# Fitting a nanobody to a HEAT repeat protein

The surface in question is a helical face of a HEAT repeat domain-containing protein from Pseudomonadota, where acidic side chains lie among hydrophobic ones. The binder is a nanobody of 126 residues. All structures and binding outcomes here are computed, not measured.

Target: MRSRNAVDAEGGFLVLQRIASNRVAELLAEFETETDEGVRCWLLELIGEARSPAGFDLFCEQFAVGRESLRNWGIRGLQLLATPEARSFLYERGLPRTPA

Starting nanobody: EVQLLESGGGLVQAGDSLRLSCAASGRTPSSGASGWFRQAPGKEREFVAAINKYSLRTYYADSVKGRFTISRDNAKNTVYLQMNSLKPEDTAIYYCAASTPPYARNPRDEEEYDYWGQGTQVTVSS

Structure prediction before any mutation:
Amino acid sequence: MRSRNAVDAEGGFLVLQRIASNRVAELLAEFETETDEGVRCWLLELIGEARSPAGFDLFCEQFAVGRESLRNWGIRGLQLLATPEARSFLYERGLPRTPA
Amino acid sequence: EVQLLESGGGLVQAGDSLRLSCAASGRTPSSGASGWFRQAPGKEREFVAAINKYSLRTYYADSVKGRFTISRDNAKNTVYLQMNSLKPEDTAIYYCAASTPPYARNPRDEEEYDYWGQGTQVTVSS
């Protein structure tokens, strides 16, 4: 897994969380074109932290077709999103509605 | 490669209902969104409805909300458009479309769709 935290302190991660909240559309577009699995996992994590409904279709897709790591980040994205439709999706599939 | 085949079109009276079907065939069904578009004579093709394969989230043009319902039967690999309370202005050729996995893209935009059927005629007489 690629980590920017190897260069930045935990303060750096909190700044990235704020940036992700403001740039969900750009992160979604980057995910569409990115081929490196580690970077795709990192993008999916950031999109999940944004808690934007715009990520819902992507989280559902990655749960269905993603490799184990991407699938797990899709589930976490749904858990963080916590909208009624995300909670229903998780419930219908026997998945926990809150992160572990 | 995905092949899309529309059916269920025809001539009906205003106020009637019709159900269009779009059967997808091919070795591996495409993921992502399925949609319906329509084109009336002399007009540009316009968005009608779409459904995401995995989330099942639906999208509708304002002109059809409350009258049309899109649905998906994964066992049959088929997408349906239930059209109720049909009006003469619904007269058009209806096209089924499918995309590769759009998750951040606008399902209302026809440029997002990679596969298209040949169309089925719907005519609504007054």

Numbering is sequential along each chain, with no antibody scheme. Each round changes the nanobody and compares it with the baseline, the best design so far. The starting design has no reliable placement on the target.

## Round 1: S31L and R105K

Carrying S31L in CDR1 and R105K in CDR3, the modelled complex appears about as stable as the baseline. One change adds hydrophobic bulk and the other keeps a positive charge. Neither design docks reliably, and the baseline stays.

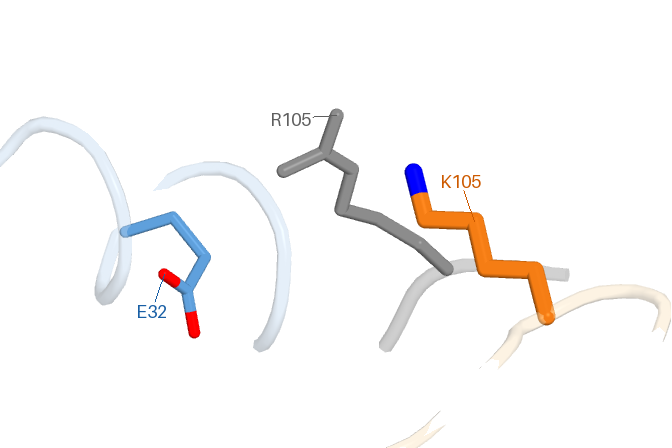
R105K near target E32, with the old side chain gray, the new orange and the target blue. In every panel, a dashed line is a polar contact in that particular model; the text goes by what most predictions agree on, which may be fewer bonds.

## Round 2: Y54R and Y59D

Predicted binding deteriorates after Y54R and Y59D. Two CDR2 aromatic rings give way to charges, but with no settled pose, contacts cannot explain the decline.

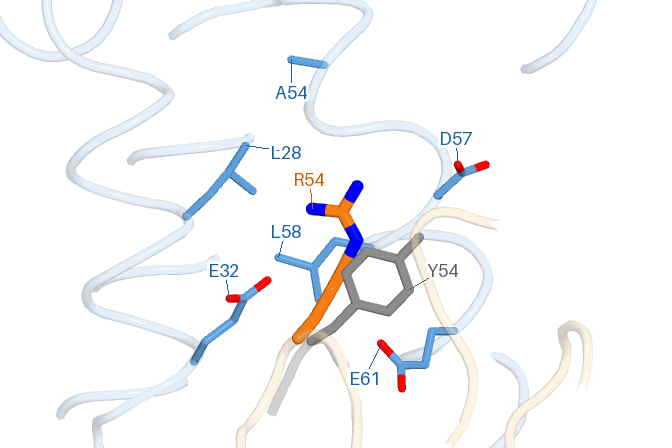
Y54R near target E32, D57 and E61, with the designs superimposed.

## Round 3: Y59K and Y103F

Y59K with Y103F is predicted to bind more weakly than the baseline. CDR2 gains a positive charge and CDR3 loses a hydroxyl. The placement remains uncertain, and the cause with it.

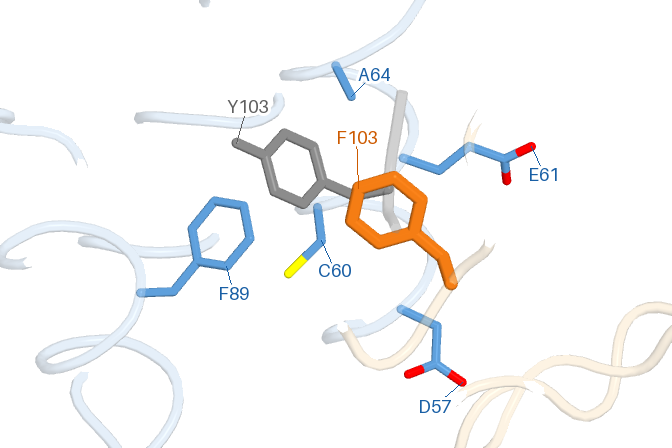
Y103F near target D57, C60 and E61, with the designs superimposed.

## Round 4: R57S and Y103M

R57S and Y103M bring essentially no change in expected binding. Removing a CDR2 charge and a CDR3 ring leaves the binder without a defined interface, so the tie says little about either position.

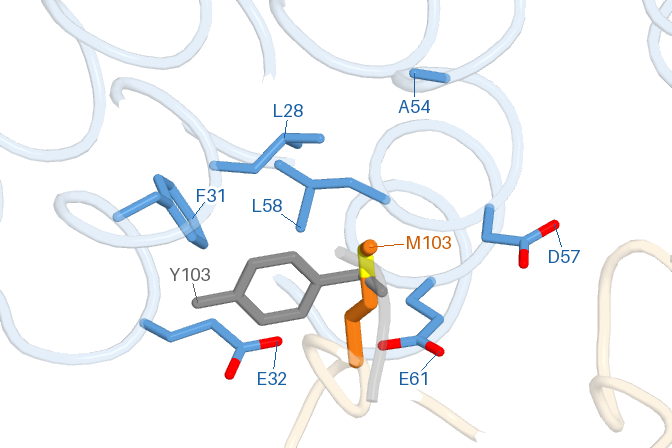
Y103M near target L28, F31, E32 and D57.

## Round 5: S55R and Y103F

S55R with Y103F seems to hurt predicted binding. A small CDR2 side chain becomes long and charged, and again no dependable pose emerges. Y103F also features in round 3, but is never tested alone. The starting design remains the baseline.

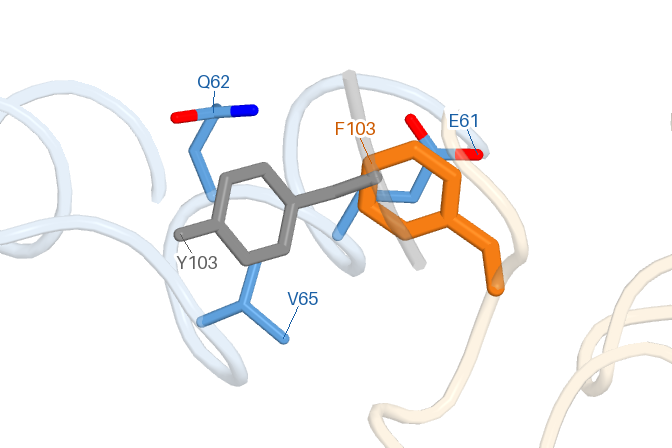
Y103F near target E61, Q62 and V65, with the designs superimposed.

## Round 6: P101R and Y103S

Relative to the baseline, P101R and Y103S strengthen the predicted association. A defined pose now appears, with binder S103 against target D57, while binder R101 has no consistent partner. Losing a rigid proline and a bulky ring may let CDR3 settle, and added positive charge may suit this acidic face. Both changes enter the baseline.

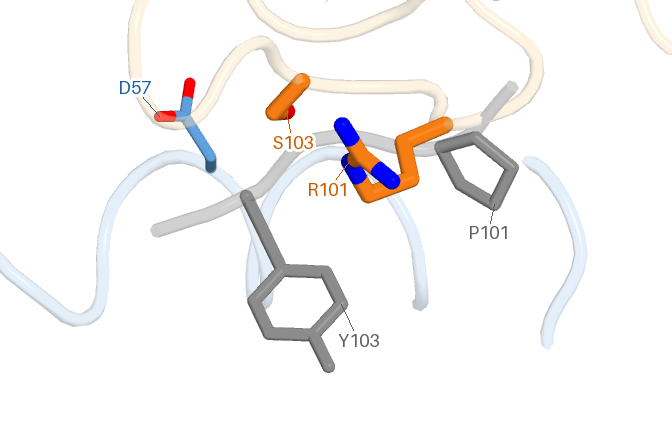
P101R and Y103S with target D57, the designs superimposed.

## Round 7: S55L and R57Y

Carrying S55L and R57Y, the modelled complex appears far less stable. In the baseline, binder S55 nestles against target F56, D57 and C60 and hydrogen-bonds to D57. Binder R57 lies against target F56 and forms salt bridges with target D57 and E85. Leucine cannot make that hydrogen bond, nor tyrosine those bridges, which may be why the pose becomes unreliable.

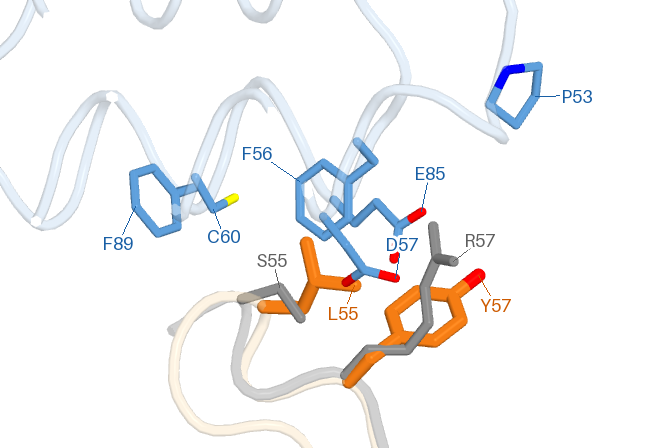
S55L and R57Y near target F56, D57, C60 and E85, with the designs superimposed.

## Round 8: Y54T and S103D

Predicted binding deteriorates sharply after Y54T and S103D, and the placement is lost. Binder Y54 covers target C60, E61, A64 and V65 in the baseline, a patch probably too broad for threonine. Aspartate at binder position 103 would also put a negative charge beside target D57. Either could be responsible.

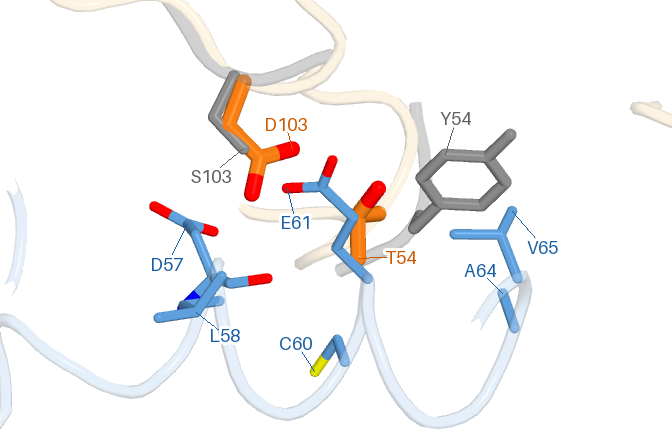
Y54T and S103D near target D57, C60, E61 and A64, with the designs superimposed.

## Round 9: L56D and P102A

L56D with P102A is predicted to bind much more weakly, with no settled pose. In the baseline, binder L56 only grazes target R93, and binder P102 rests on target E61. Alanine offers less surface, and aspartate brings another acid toward an acidic face, though these modest contacts hardly explain so large a loss.

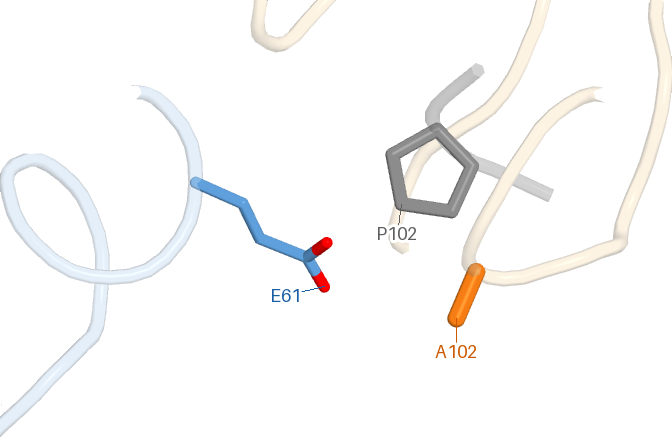
P102A beside target E61, with the designs superimposed.

## Round 10: G32F and E112R

G32F and E112R give a better predicted binder. Neither old residue holds a steady contact. Now binder F32 in CDR1 lies against target E61 and V65, and binder R112 in CDR3 forms a salt bridge with target E61. New hydrophobic contact and a complementary charge plausibly both help.

CDR2 adjusts too. Binder N52 moves its hydrogen bond from target D57 to E61 while leaning on D57, and binder Y59 gains a hydrogen bond to D57. Binder R57 loses its bridge to target D57, and binder Y54 leaves target V65. This design becomes the baseline.

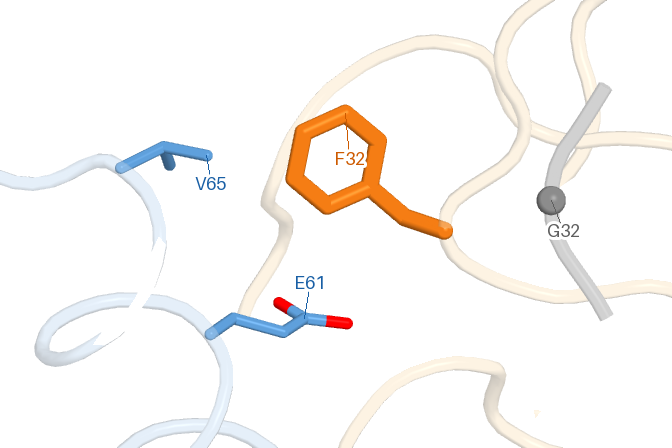
G32F beside target E61 and V65.

## Round 11: Y54F and P102V

Y54F with P102V seems to help predicted binding. Binder F54 covers target C60, E61 and A64 just as tyrosine does, suggesting that the hydroxyl is dispensable. Binder V102 keeps proline's contact with target E61 but not V65, and binder F32 loses touch with target E61. These contacts do not explain the gain. Both changes are carried forward.

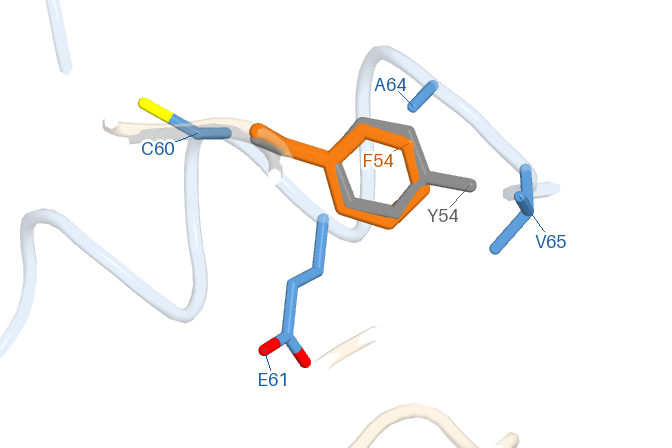
Y54F beside target C60, E61, A64 and V65.

## Round 12: E111S and R112Q

Relative to the baseline, E111S and R112Q weaken the predicted association. Binder position 111 has no steady contact either way. Neutral binder Q112 gives up the salt bridge to target E61 and merely brushes target E32, making the lost charge the likelier cause. Binder S103 also loses a hydrogen bond to target E32, and new contacts, including binder F54 with target V65, do not compensate.

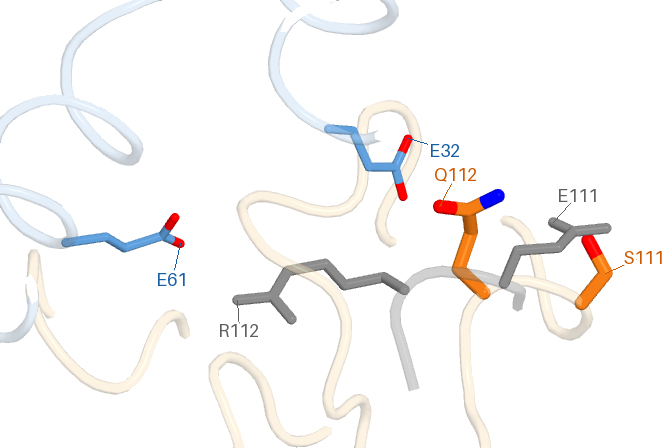
E111S and R112Q with target E32 and E61.

## Round 13: N52S and R105K

Carrying N52S and R105K, the modelled complex appears far less stable and loses its defined pose. In the baseline, binder N52 touches target D57 and hydrogen-bonds to target E61, while binder R105 lies along target E32 in a salt bridge. Serine may be too short, and lysine lacks arginine's broad hydrogen-bonding tip. The tie with R105K in round 1 comes from a design with no defined interface, so it cannot separate these explanations.

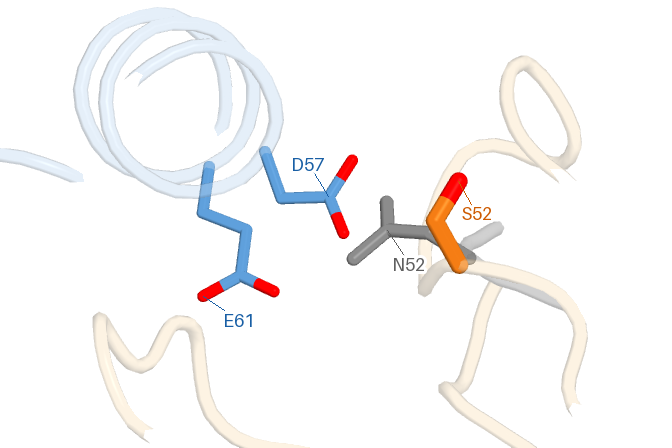
N52S near target D57 and E61, with the designs superimposed.

## Round 14: N52R and R105L

Predicted binding deteriorates greatly after N52R and R105L. Binder R52 makes salt bridges with target D57 and E61, but binder L105 no longer holds target E32, and binder R101 loses its own bridge to that glutamate. Binder Y59 and V102 also lose contacts, while binder F32 and F54 gain some. Releasing target E32, or crowding the site with arginine, may outweigh the new bridges.

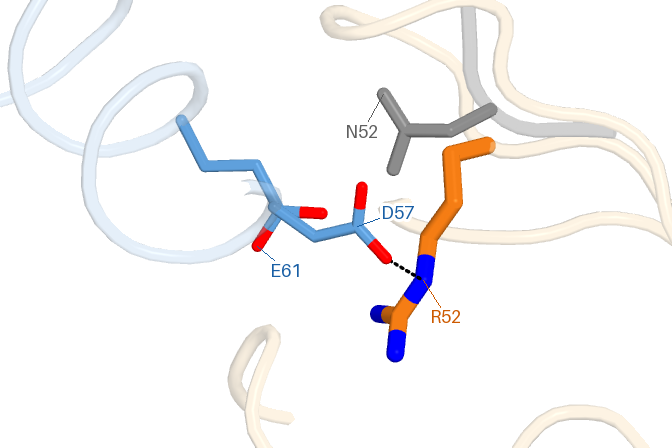
N52R beside target D57 and E61.

## Round 15: R57Y and A104L

R57Y with A104L is predicted to bind far more weakly, with no reliable placement. In the baseline, binder R57 hydrogen-bonds to the backbone of target P53, lies against target F56 and pairs with target E85. Binder A104 touches target L28 and makes a backbone hydrogen bond to target E32. Tyrosine removes the charge pair, and leucine may overfill alanine's space.

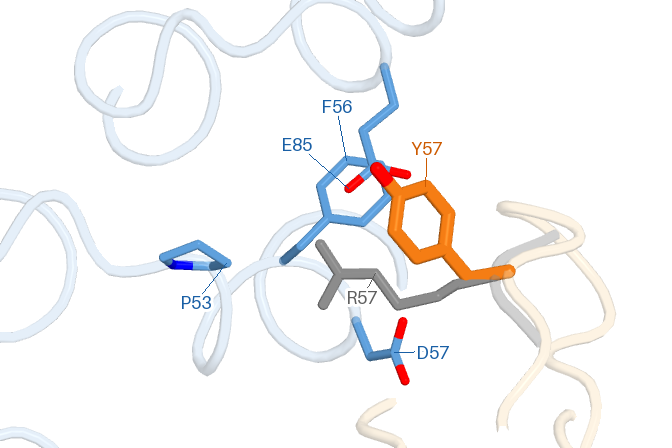
R57Y near target P53, F56, D57 and E85, with the designs superimposed.

## Round 16: N52R and R57I

N52R and R57I give a much worse predicted binder, whose pose is uncertain. Isoleucine cannot reproduce binder R57's polar bonds to target P53 and E85. Arginine replacing binder N52 preserves the net charge, suggesting that where a side chain sits matters more than total charge.

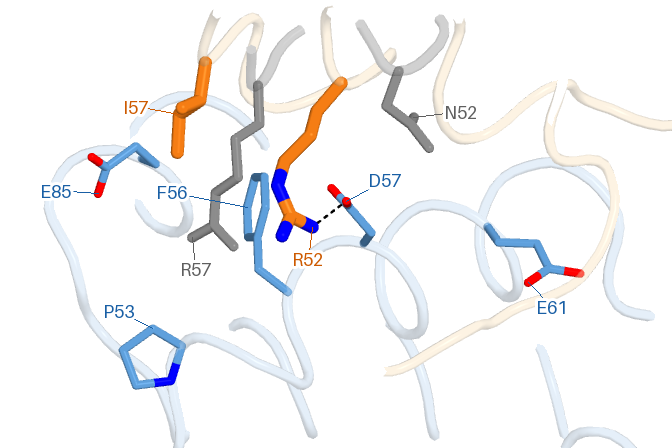
N52R and R57I near target P53, F56, D57, E61 and E85.

## Round 17: F54Y and R57Y

F54Y with R57Y seems to hurt predicted binding severely, and the pose is again unresolved. Tyrosine at binder position 54 fits against target C60, E61 and A64 in earlier baselines. Suspicion therefore falls mainly on losing binder R57 and its bridge to target E85, although that change is never isolated.

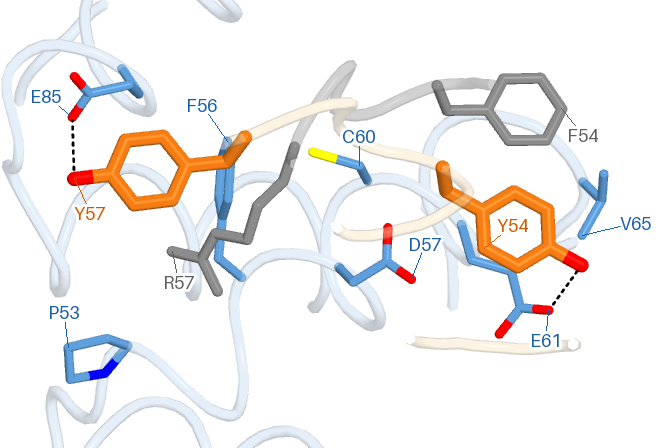
F54Y and R57Y near target F56, C60, E61 and E85, with the designs superimposed.

## What this target wants

The best design comes from round 11 and carries G32F, Y54F, P101R, P102V, Y103S and E112R. It is predicted to bind far better than the start, with moderate confidence in its interface.

Final nanobody: EVQLLESGGGLVQAGDSLRLSCAASGRTPSSFASGWFRQAPGKEREFVAAINKFSLRTYYADSVKGRFTISRDNAKNTVYLQMNSLKPEDTAIYYCAASTRVSARNPRDEERYDYWGQGTQVTVSS

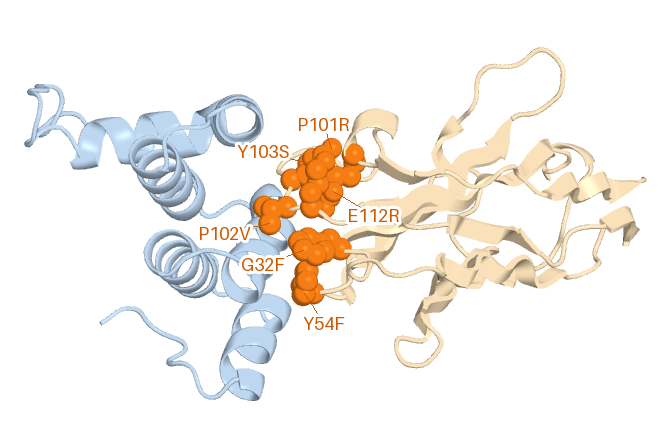
The final complex, with the target pale blue, the binder pale orange and the changed side chains as orange spheres.

The predictions favor arginines placed against the target's glutamates: binder R57 at target E85, binder R101 and R105 at target E32, and binder R112 at target E61. Neutral polar groups complete the network, with binder S55 and Y59 bonding to target D57, binder N52 to target E61, and binder S103 to target E32.

They also favor an aromatic ring at binder position 54 over target C60, E61 and A64, another at binder position 32 against target V65, and compact side chains at binder positions 102 to 104.

Once the interface is defined, the predictions argue against replacing binder R57, R105 or R112, altering binder N52, enlarging binder S55 or A104, and adding aspartates near this acidic face. Because changes come in pairs, each single-position preference remains an inference.